The binder covers a patch of helix, strands and loops on a cystatin domain-containing protein from the Heliantheae alliance. It is a nanobody, numbered here sequentially along its chain. Every structure is a prediction, and every verdict on binding is computed from those structures rather than measured.

Target sequence: MISNYQTILLTMLIFCSGSIFGNEFPTFSDKTHVDKWRPMKNLTDTKMVEIGKFAVREHNSRDKTKLMFYKLVEGEIVEGYDTKYNLTITAKDGVCDNNIAKNYTALVVEEQFMKILHLVSFRGPI

Starting binder: QVQLQESGGGLVQPGGSLRLSCAASGTTISGNPLGWYRQAPGKERELVASISPSGRTYYAESVEGRFTISRDNVKNTLYLQMNSLKPEDTAMYYCRDYYTASWGQGTQVTVSS

Here is the predicted structure of the unmutated complex.
Amino acid sequence: MISNYQTILLTMLIFCSGSIFGNEFPTFSDKTHVDKWRPMKNLTDTKMVEIGKFAVREHNSRDKTKLMFYKLVEGEIVEGYDTKYNLTITAKDGVCDNNIAKNYTALVVEEQFMKILHLVSFRGPI
Amino acid sequence: QVQLQESGGGLVQPGGSLRLSCAASGTTISGNPLGWYRQAPGKERELVASISPSGRTYYAESVEGRFTISRDNVKNTLYLQMNSLKPEDTAMYYCRDYYTASWGQGTQVTVSS
Repeated sequence: MISNYQTILLTMLIFCSGSIFGNEFPTFSDKTHVDKWRPMKNLTDTKMVEIGKFAVREHNSRDKTKLMFYKLVEGEIVEGYDTKYNLTITAKDGVCDNNIAKNYTALVVEEQFMKILHLVSFRGPI
Repeated sequence: QVQLQESGGGLVQPGGSLRLSCAASGTTISGNPLGWYRQAPGKERELVASISPSGRTYYAESVEGRFTISRDNVKNTLYLQMNSLKPEDTAMYYCRDYYTASWGQGTQVTVSS
């Protein structure tokens, strides 16, 4: 109930705000700001792998974990004012003596001007 | 509904300082990457500075060493301290929350004698 409300607000906020000042195309972006996520074609692409590695490093720094990136399992891209990446990542937990790989999801934003990556969310294991 | 509201702009002489604020409502900015942008008349909007949730900061070359981005998660507010202001810093300044893809409405900074 409360989580559904927060989820709806976050979804509406993400879709509504992406075009207020940016481009001169606010109407079609705003009205159809259900940007179409598309699957990544190549999960071993160097840039995509580096984005996955960035997500794990940033998560480790923020949450003081020692996950080790292993591979990308799935990925989706949407291109708007900034580019967003929704990744499923396999990582190994280096804290415990077992090397069991688990899957995590990460949302990363690449801002358009300096191509700086920001980790927006990291969730798991799933 | 998420809203970002900038304040702190104004007219200042070259060499002066201003502190911009971006107050968020309808969301918490804790955990969100945030940025400041600016747009001068007749120019493209450009990134000025951004800050990660972990506190890592990034600056455009033109402002590095003069501007400082920071956040106060308790006050739910993003800041931009601007020192040693130059006429070329004259622009409309916007804040952005990368998680919600939100923009503020902007605050004008004018640096002129």

At the start, the binder's CDR2 loop faces the target's helix at Glu58 and Arg62. CDR1 and CDR3 lie against strand residues, including the target's His118 and Val120, while the framework meets its loop residues Tyr81, Phe113 and Met114. Each candidate is made from the best design so far and compared with it.

With P53S in CDR2, would the binder hold the target more firmly? Yes, far more firmly, by prediction. The binder's Pro53 rests against the target's Arg62, whereas serine hydrogen-bonds to the target's Glu58 through both side chain and backbone. The pose shifts, and the binder's Ser52 and Ser54 gain bonds to Glu58 too. Proline has neither a hydroxyl nor a backbone NH to offer a carboxylate, which probably explains the gain. The swap is carried forward.

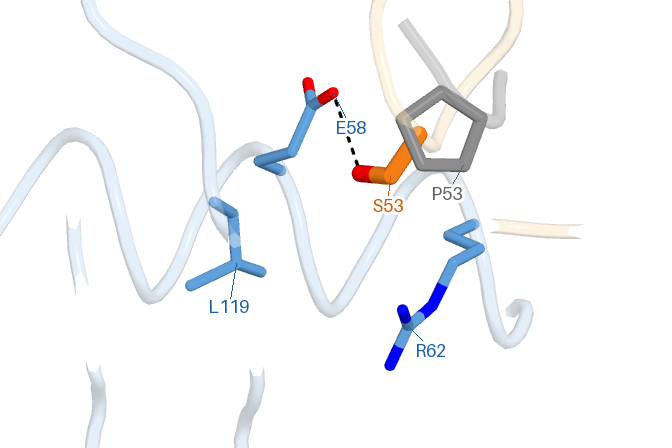
P53S beside target Glu58, Arg62 and Leu119, with the old side chain gray, the new one orange and target residues blue. In every panel, a dashed line is a polar contact in that particular model; the description keeps to bonds found in a majority of the models.

Would S54K, next door, strengthen the grip? No, the predicted grip is far weaker. The binder's Ser54 bonds to the target's Glu58 and touches Ser61 and Arg62. Lysine keeps only the Ser61 contact, and the neighbouring serines lose Glu58 as well. A long, positive side chain may fit poorly so near Arg62.

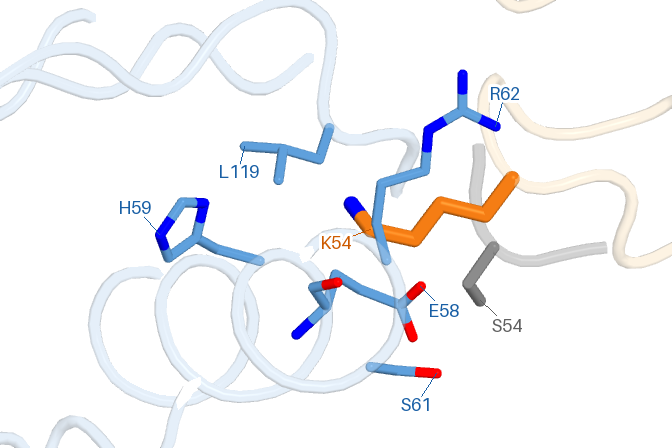
S54K with target Glu58, Ser61 and Arg62.

What happens to binding with S52L and S53Q in CDR2? It is predicted to get much weaker. Leu52 trades a hydrogen bond to the target's Glu58 for packing against Phe54, Glu58 and His118. Gln53 keeps only its backbone bond to Glu58 and reaches the target's Arg62 and Leu119. The pose shifts, and the new contacts apparently do not replace what the two serines supply.

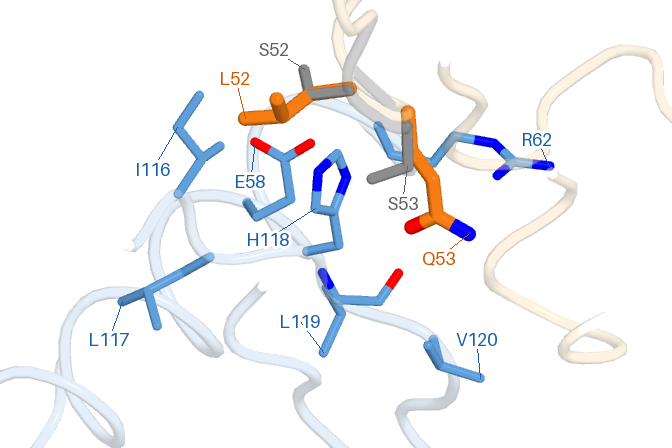
S52L and S53Q with target Glu58, Arg62, His118 and Leu119.

What is the expected affinity change for Y58W in CDR2 with Y99L in CDR3? A decrease. The binder's Tyr58 lies against the target's Ile116 and His118, while tryptophan meets Met114 and Ile116. Leu99 touches the target's Val120 as tyrosine does, and the binder's Ser53 loses its backbone bond to Glu58. Neither swap can be blamed individually.

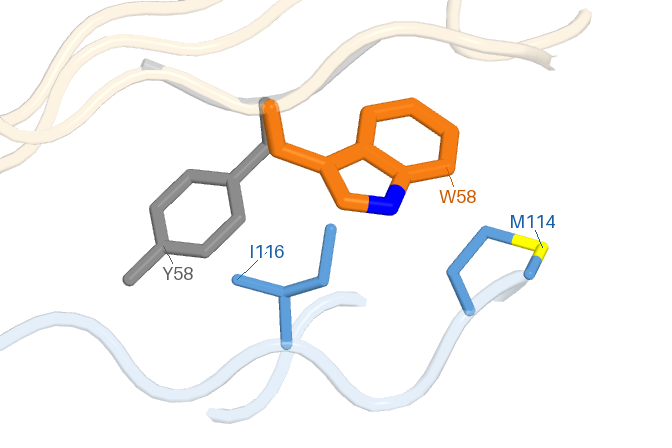
Y58W with target Met114 and Ile116.

If Y98R were adopted in CDR3, would it be worth keeping? No, predicted binding declines steeply. The binder's Tyr98 rests on the target's His118, but with arginine there the complex cannot be modelled with confidence. A flat aromatic ring may suit this strand surface better than a flexible, charged chain.

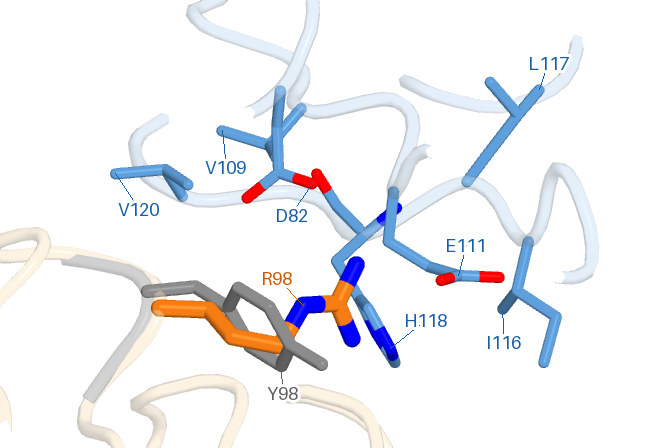
Y98R overlaid on the earlier pose, with target Asp82, Glu111 and His118.

What verdict would you give G31F in CDR1 with A101E in CDR3? Favourable; predicted binding goes up. The binder's Gly31 and Ala101 only graze the target. Phe31 now lies against the target's Arg62, Glu101 forms a salt bridge with its Lys84, and the pose shifts. Either new contact could be responsible, and both swaps are carried forward.

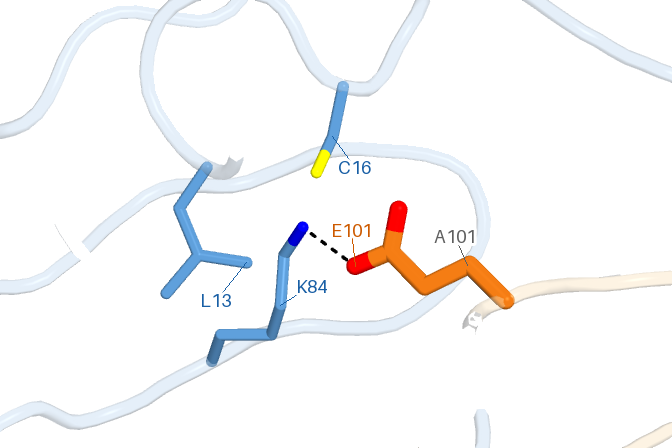
A101E with target Leu13, Cys16 and Lys84.

Would Y58K in CDR2 and Y99A in CDR3 make the binder hold on more firmly? Yes, more firmly in the model. Lys58 keeps the tyrosine's contact with the target's Ile116 but not His118, and Ala99 only brushes the Val120 that tyrosine leans on. The pose shifts, and the binder's Ser50 loses a hydrogen bond to His118. These thinner contacts do not explain the gain, but both swaps join the best design so far.

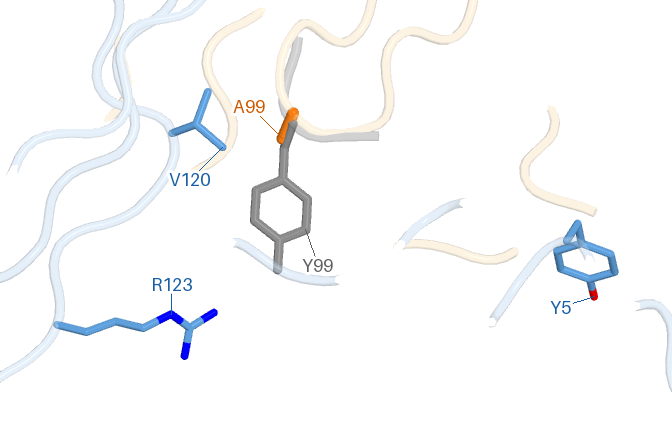
Y99A with target Tyr5, Val120 and Arg123.

Would R56V in CDR2 with Y98V in CDR3 tighten the grip? No, it is predicted to loosen greatly. The binder's Arg56 forms a salt bridge with the target's Glu58, while valine finds no lasting partner. Val98 touches the target's Val109 instead of Glu111 and His118. A charge pair and a ring disappear together, so their costs cannot be separated.

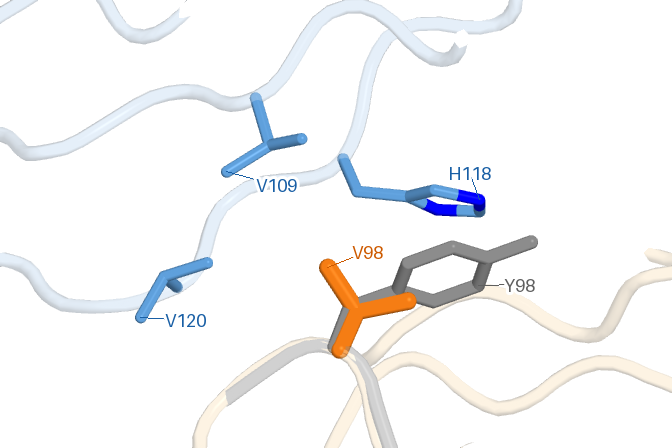
Y98V with target Val109, His118 and Val120.

What happens if we go with S53Y in CDR2? Predicted binding gets weaker. Tyrosine packs against and hydrogen-bonds to the target's Arg62, but gives up both of serine's bonds to Glu58. The binder's Ser54 also loses its contacts with the target's Ser61 and Arg62. The ring is probably too large to put its hydroxyl where serine's sits.

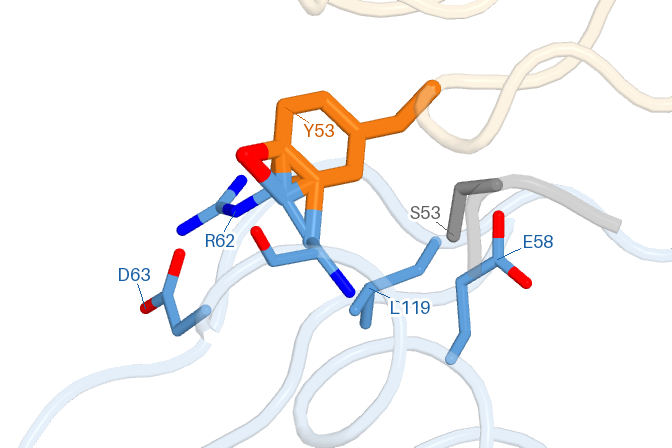
S53Y with target Glu58, Arg62 and Leu119.

What affinity change is expected for R96T in CDR3? A decrease. The binder's Arg96 forms a salt bridge with the target's Asp82, whereas threonine makes no consistent contact. The binder's Glu101 also stops packing against the target's Lys84. This position seems to need both reach and positive charge.

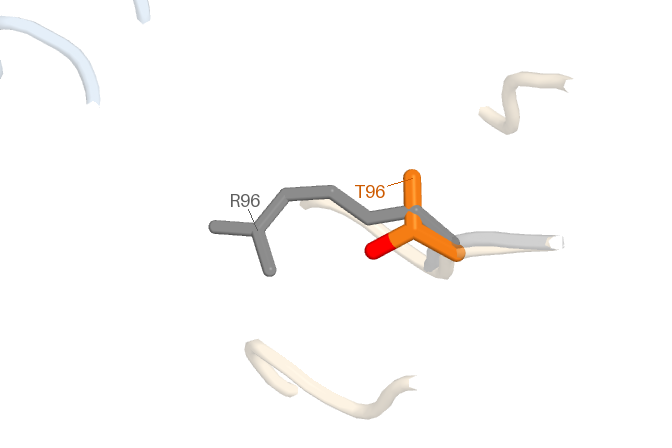
R96T, with no target residue close enough to be drawn.

Would F31N in CDR1 and S54V in CDR2 be worth keeping? Not especially; computed binding barely changes. Asn31 touches the target's Arg62 as phenylalanine does. Val54 packs against the target's Glu58, Ser61 and Arg62, although serine's hydrogen bonds vanish and the binder's Ser52 and Ser53 each lose one to Glu58. Compact packing may compensate, so those bonds are not all indispensable.

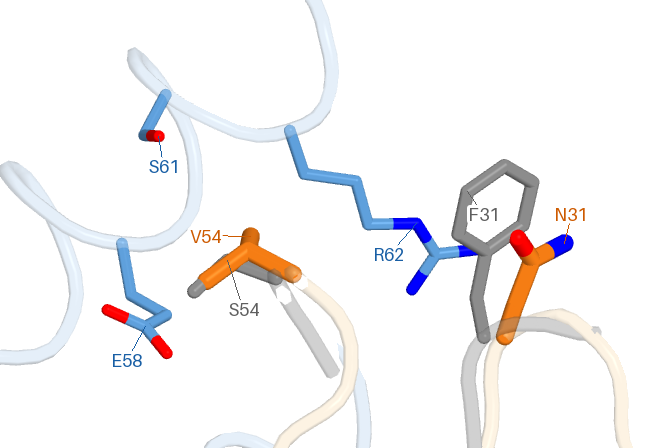
F31N and S54V with target Glu58, Ser61 and Arg62.

How would you judge F31Y in CDR1 with S50T in CDR2? Neutral; predicted binding is flat. Tyr31 preserves the ring contact with the target's Arg62. The binder's Ser50 skims the target's Ile116 and His118, and threonine settles against His118. Both swaps are chemically modest, and neither is carried forward.

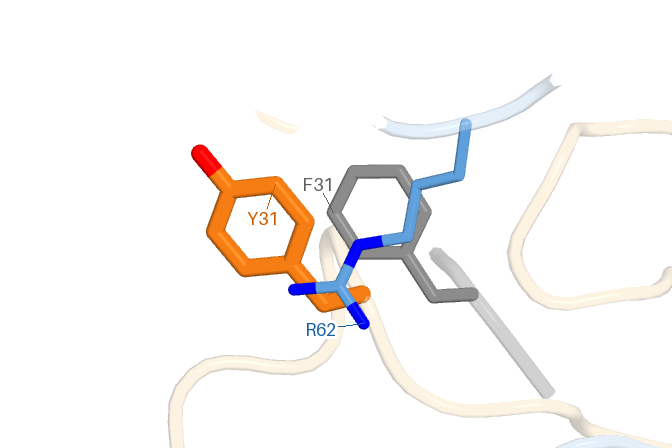
F31Y with target Arg62.

With Y59L in CDR2 and Y98G in CDR3, would the binder hold on more firmly? No, far less firmly, by prediction, and no reliable pose emerges. The binder's Tyr59 hardly reaches the target's Met114, while Tyr98 lies against Glu111 and His118. Losing Tyr98 is the likelier cause, given the other swaps there, though this pair does not isolate it.

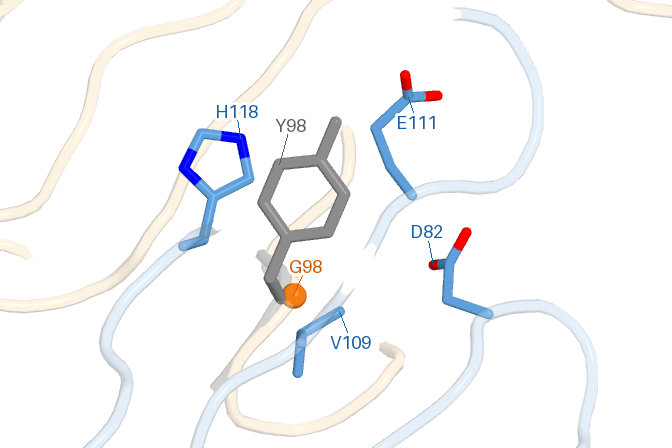
Y98G overlaid on the earlier pose, with target Val109, Glu111 and His118.

Would S50L and Y59D in CDR2 strengthen the grip? No, they weaken the modelled grip greatly. Leu50 presses against the target's Ile116 and His118, which serine only skims, and Asp59 loses tyrosine's faint contact with Met114. The binder's Leu47 also parts from the target's Glu111. Crowding at position 50 or the new charge at 59 could be responsible.

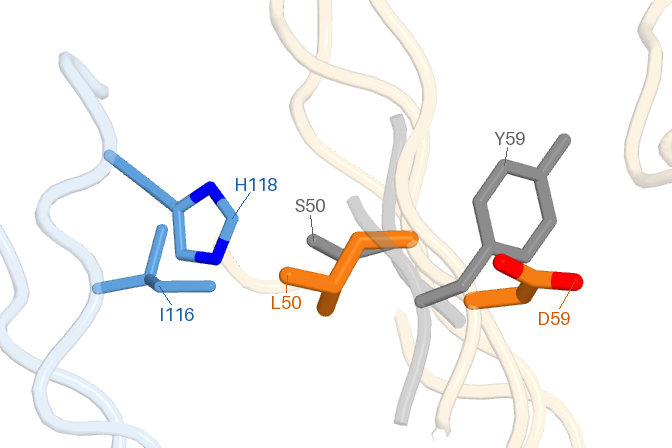
S50L and Y59D with target Ile116 and His118.

What happens with S53R in CDR2 and R96Y in CDR3? Binding is predicted to weaken. Arg53 keeps the backbone bond to the target's Glu58 and stretches to Leu119 and Val120, but lacks serine's side-chain bond. Tyr96 only grazes the target's Asp82, so that salt bridge is gone. Each loss echoes an earlier single swap, and both may contribute.

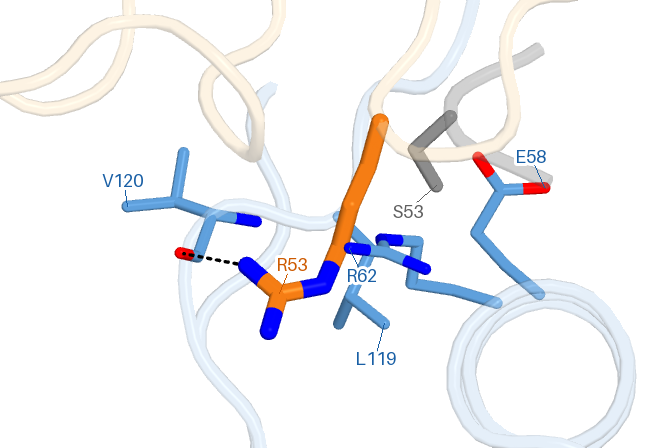
S53R with target Glu58, Leu119 and Val120.

What is the expected affinity change for S50F with S53E in CDR2? A large decrease, with no trustworthy pose to inspect. Phenylalanine may crowd the target's Ile116 and His118, which Ser50 only brushes. Glutamate replaces a serine bonded to the target's Glu58 and could repel that residue. Both explanations remain guesses.

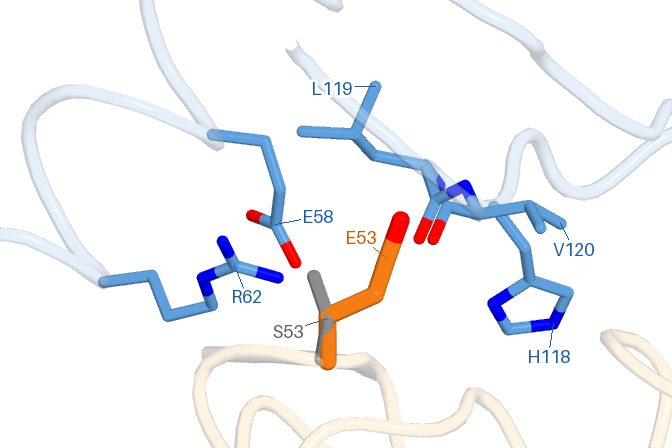
S53E overlaid on the earlier pose, with target Glu58 and Arg62.

If F31E were adopted in CDR1, would it be worth keeping? Not especially; predicted binding hardly moves. Glutamate keeps phenylalanine's contact with the target's Arg62 and adds a salt bridge, while the binder's Ser54 loses touch with the target's Ser61. The new charge pair may simply be worth about as much as the ring it replaces.

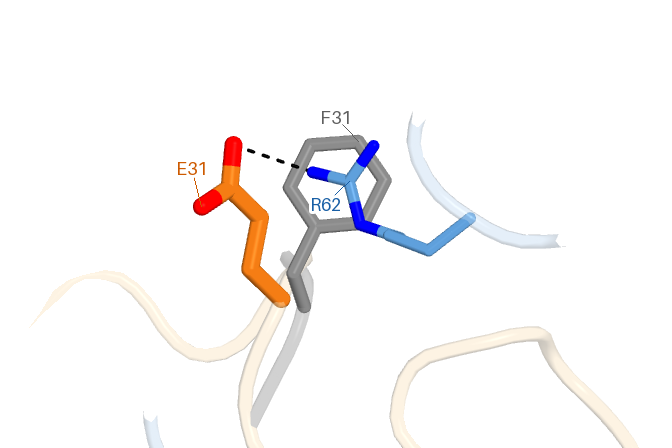
F31E with target Arg62.

The best design overall carries G31F, P53S, Y58K, Y99A and A101E. It has a confidently modelled interface and is predicted to bind far better than the starting nanobody.

Final binder: QVQLQESGGGLVQPGGSLRLSCAASGTTISFNPLGWYRQAPGKERELVASISSSGRTKYAESVEGRFTISRDNVKNTLYLQMNSLKPEDTAMYYCRDYATESWGQGTQVTVSS

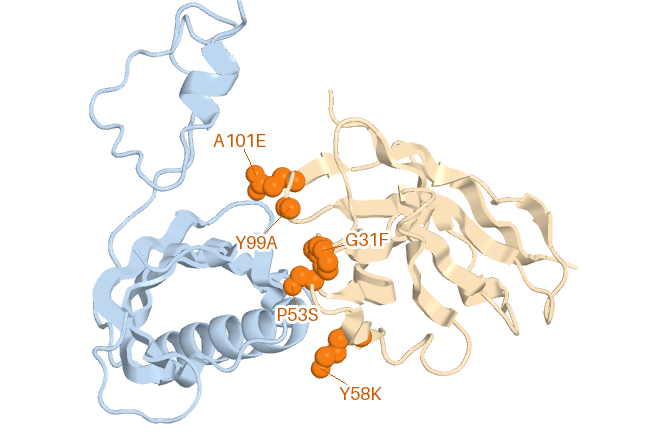
The final complex, with the target pale blue, the binder pale orange and the side chains that differ from the start as orange spheres.

The predictions favor a binder that surrounds the target's Glu58 with compact hydrogen-bond donors, above all Ser53, supported by Ser52, Ser54 and a salt bridge from Arg56. They also favor the binder's Tyr98 against the target's Glu111 and His118, and its positive Arg96 opposite Asp82. The binder's Glu101, facing the target's Lys84, belongs to a favoured pair of swaps, as do its Lys58 and Ala99. Binder position 31, beside the target's Arg62, appears to accept aromatic, polar or acidic side chains.

The changes to avoid, by these predictions, are proline or large side chains at binder position 53, lysine at 54, and loss of Tyr98 or Arg96. Bulk at binder position 50 is also suspect, though it appears only alongside other swaps.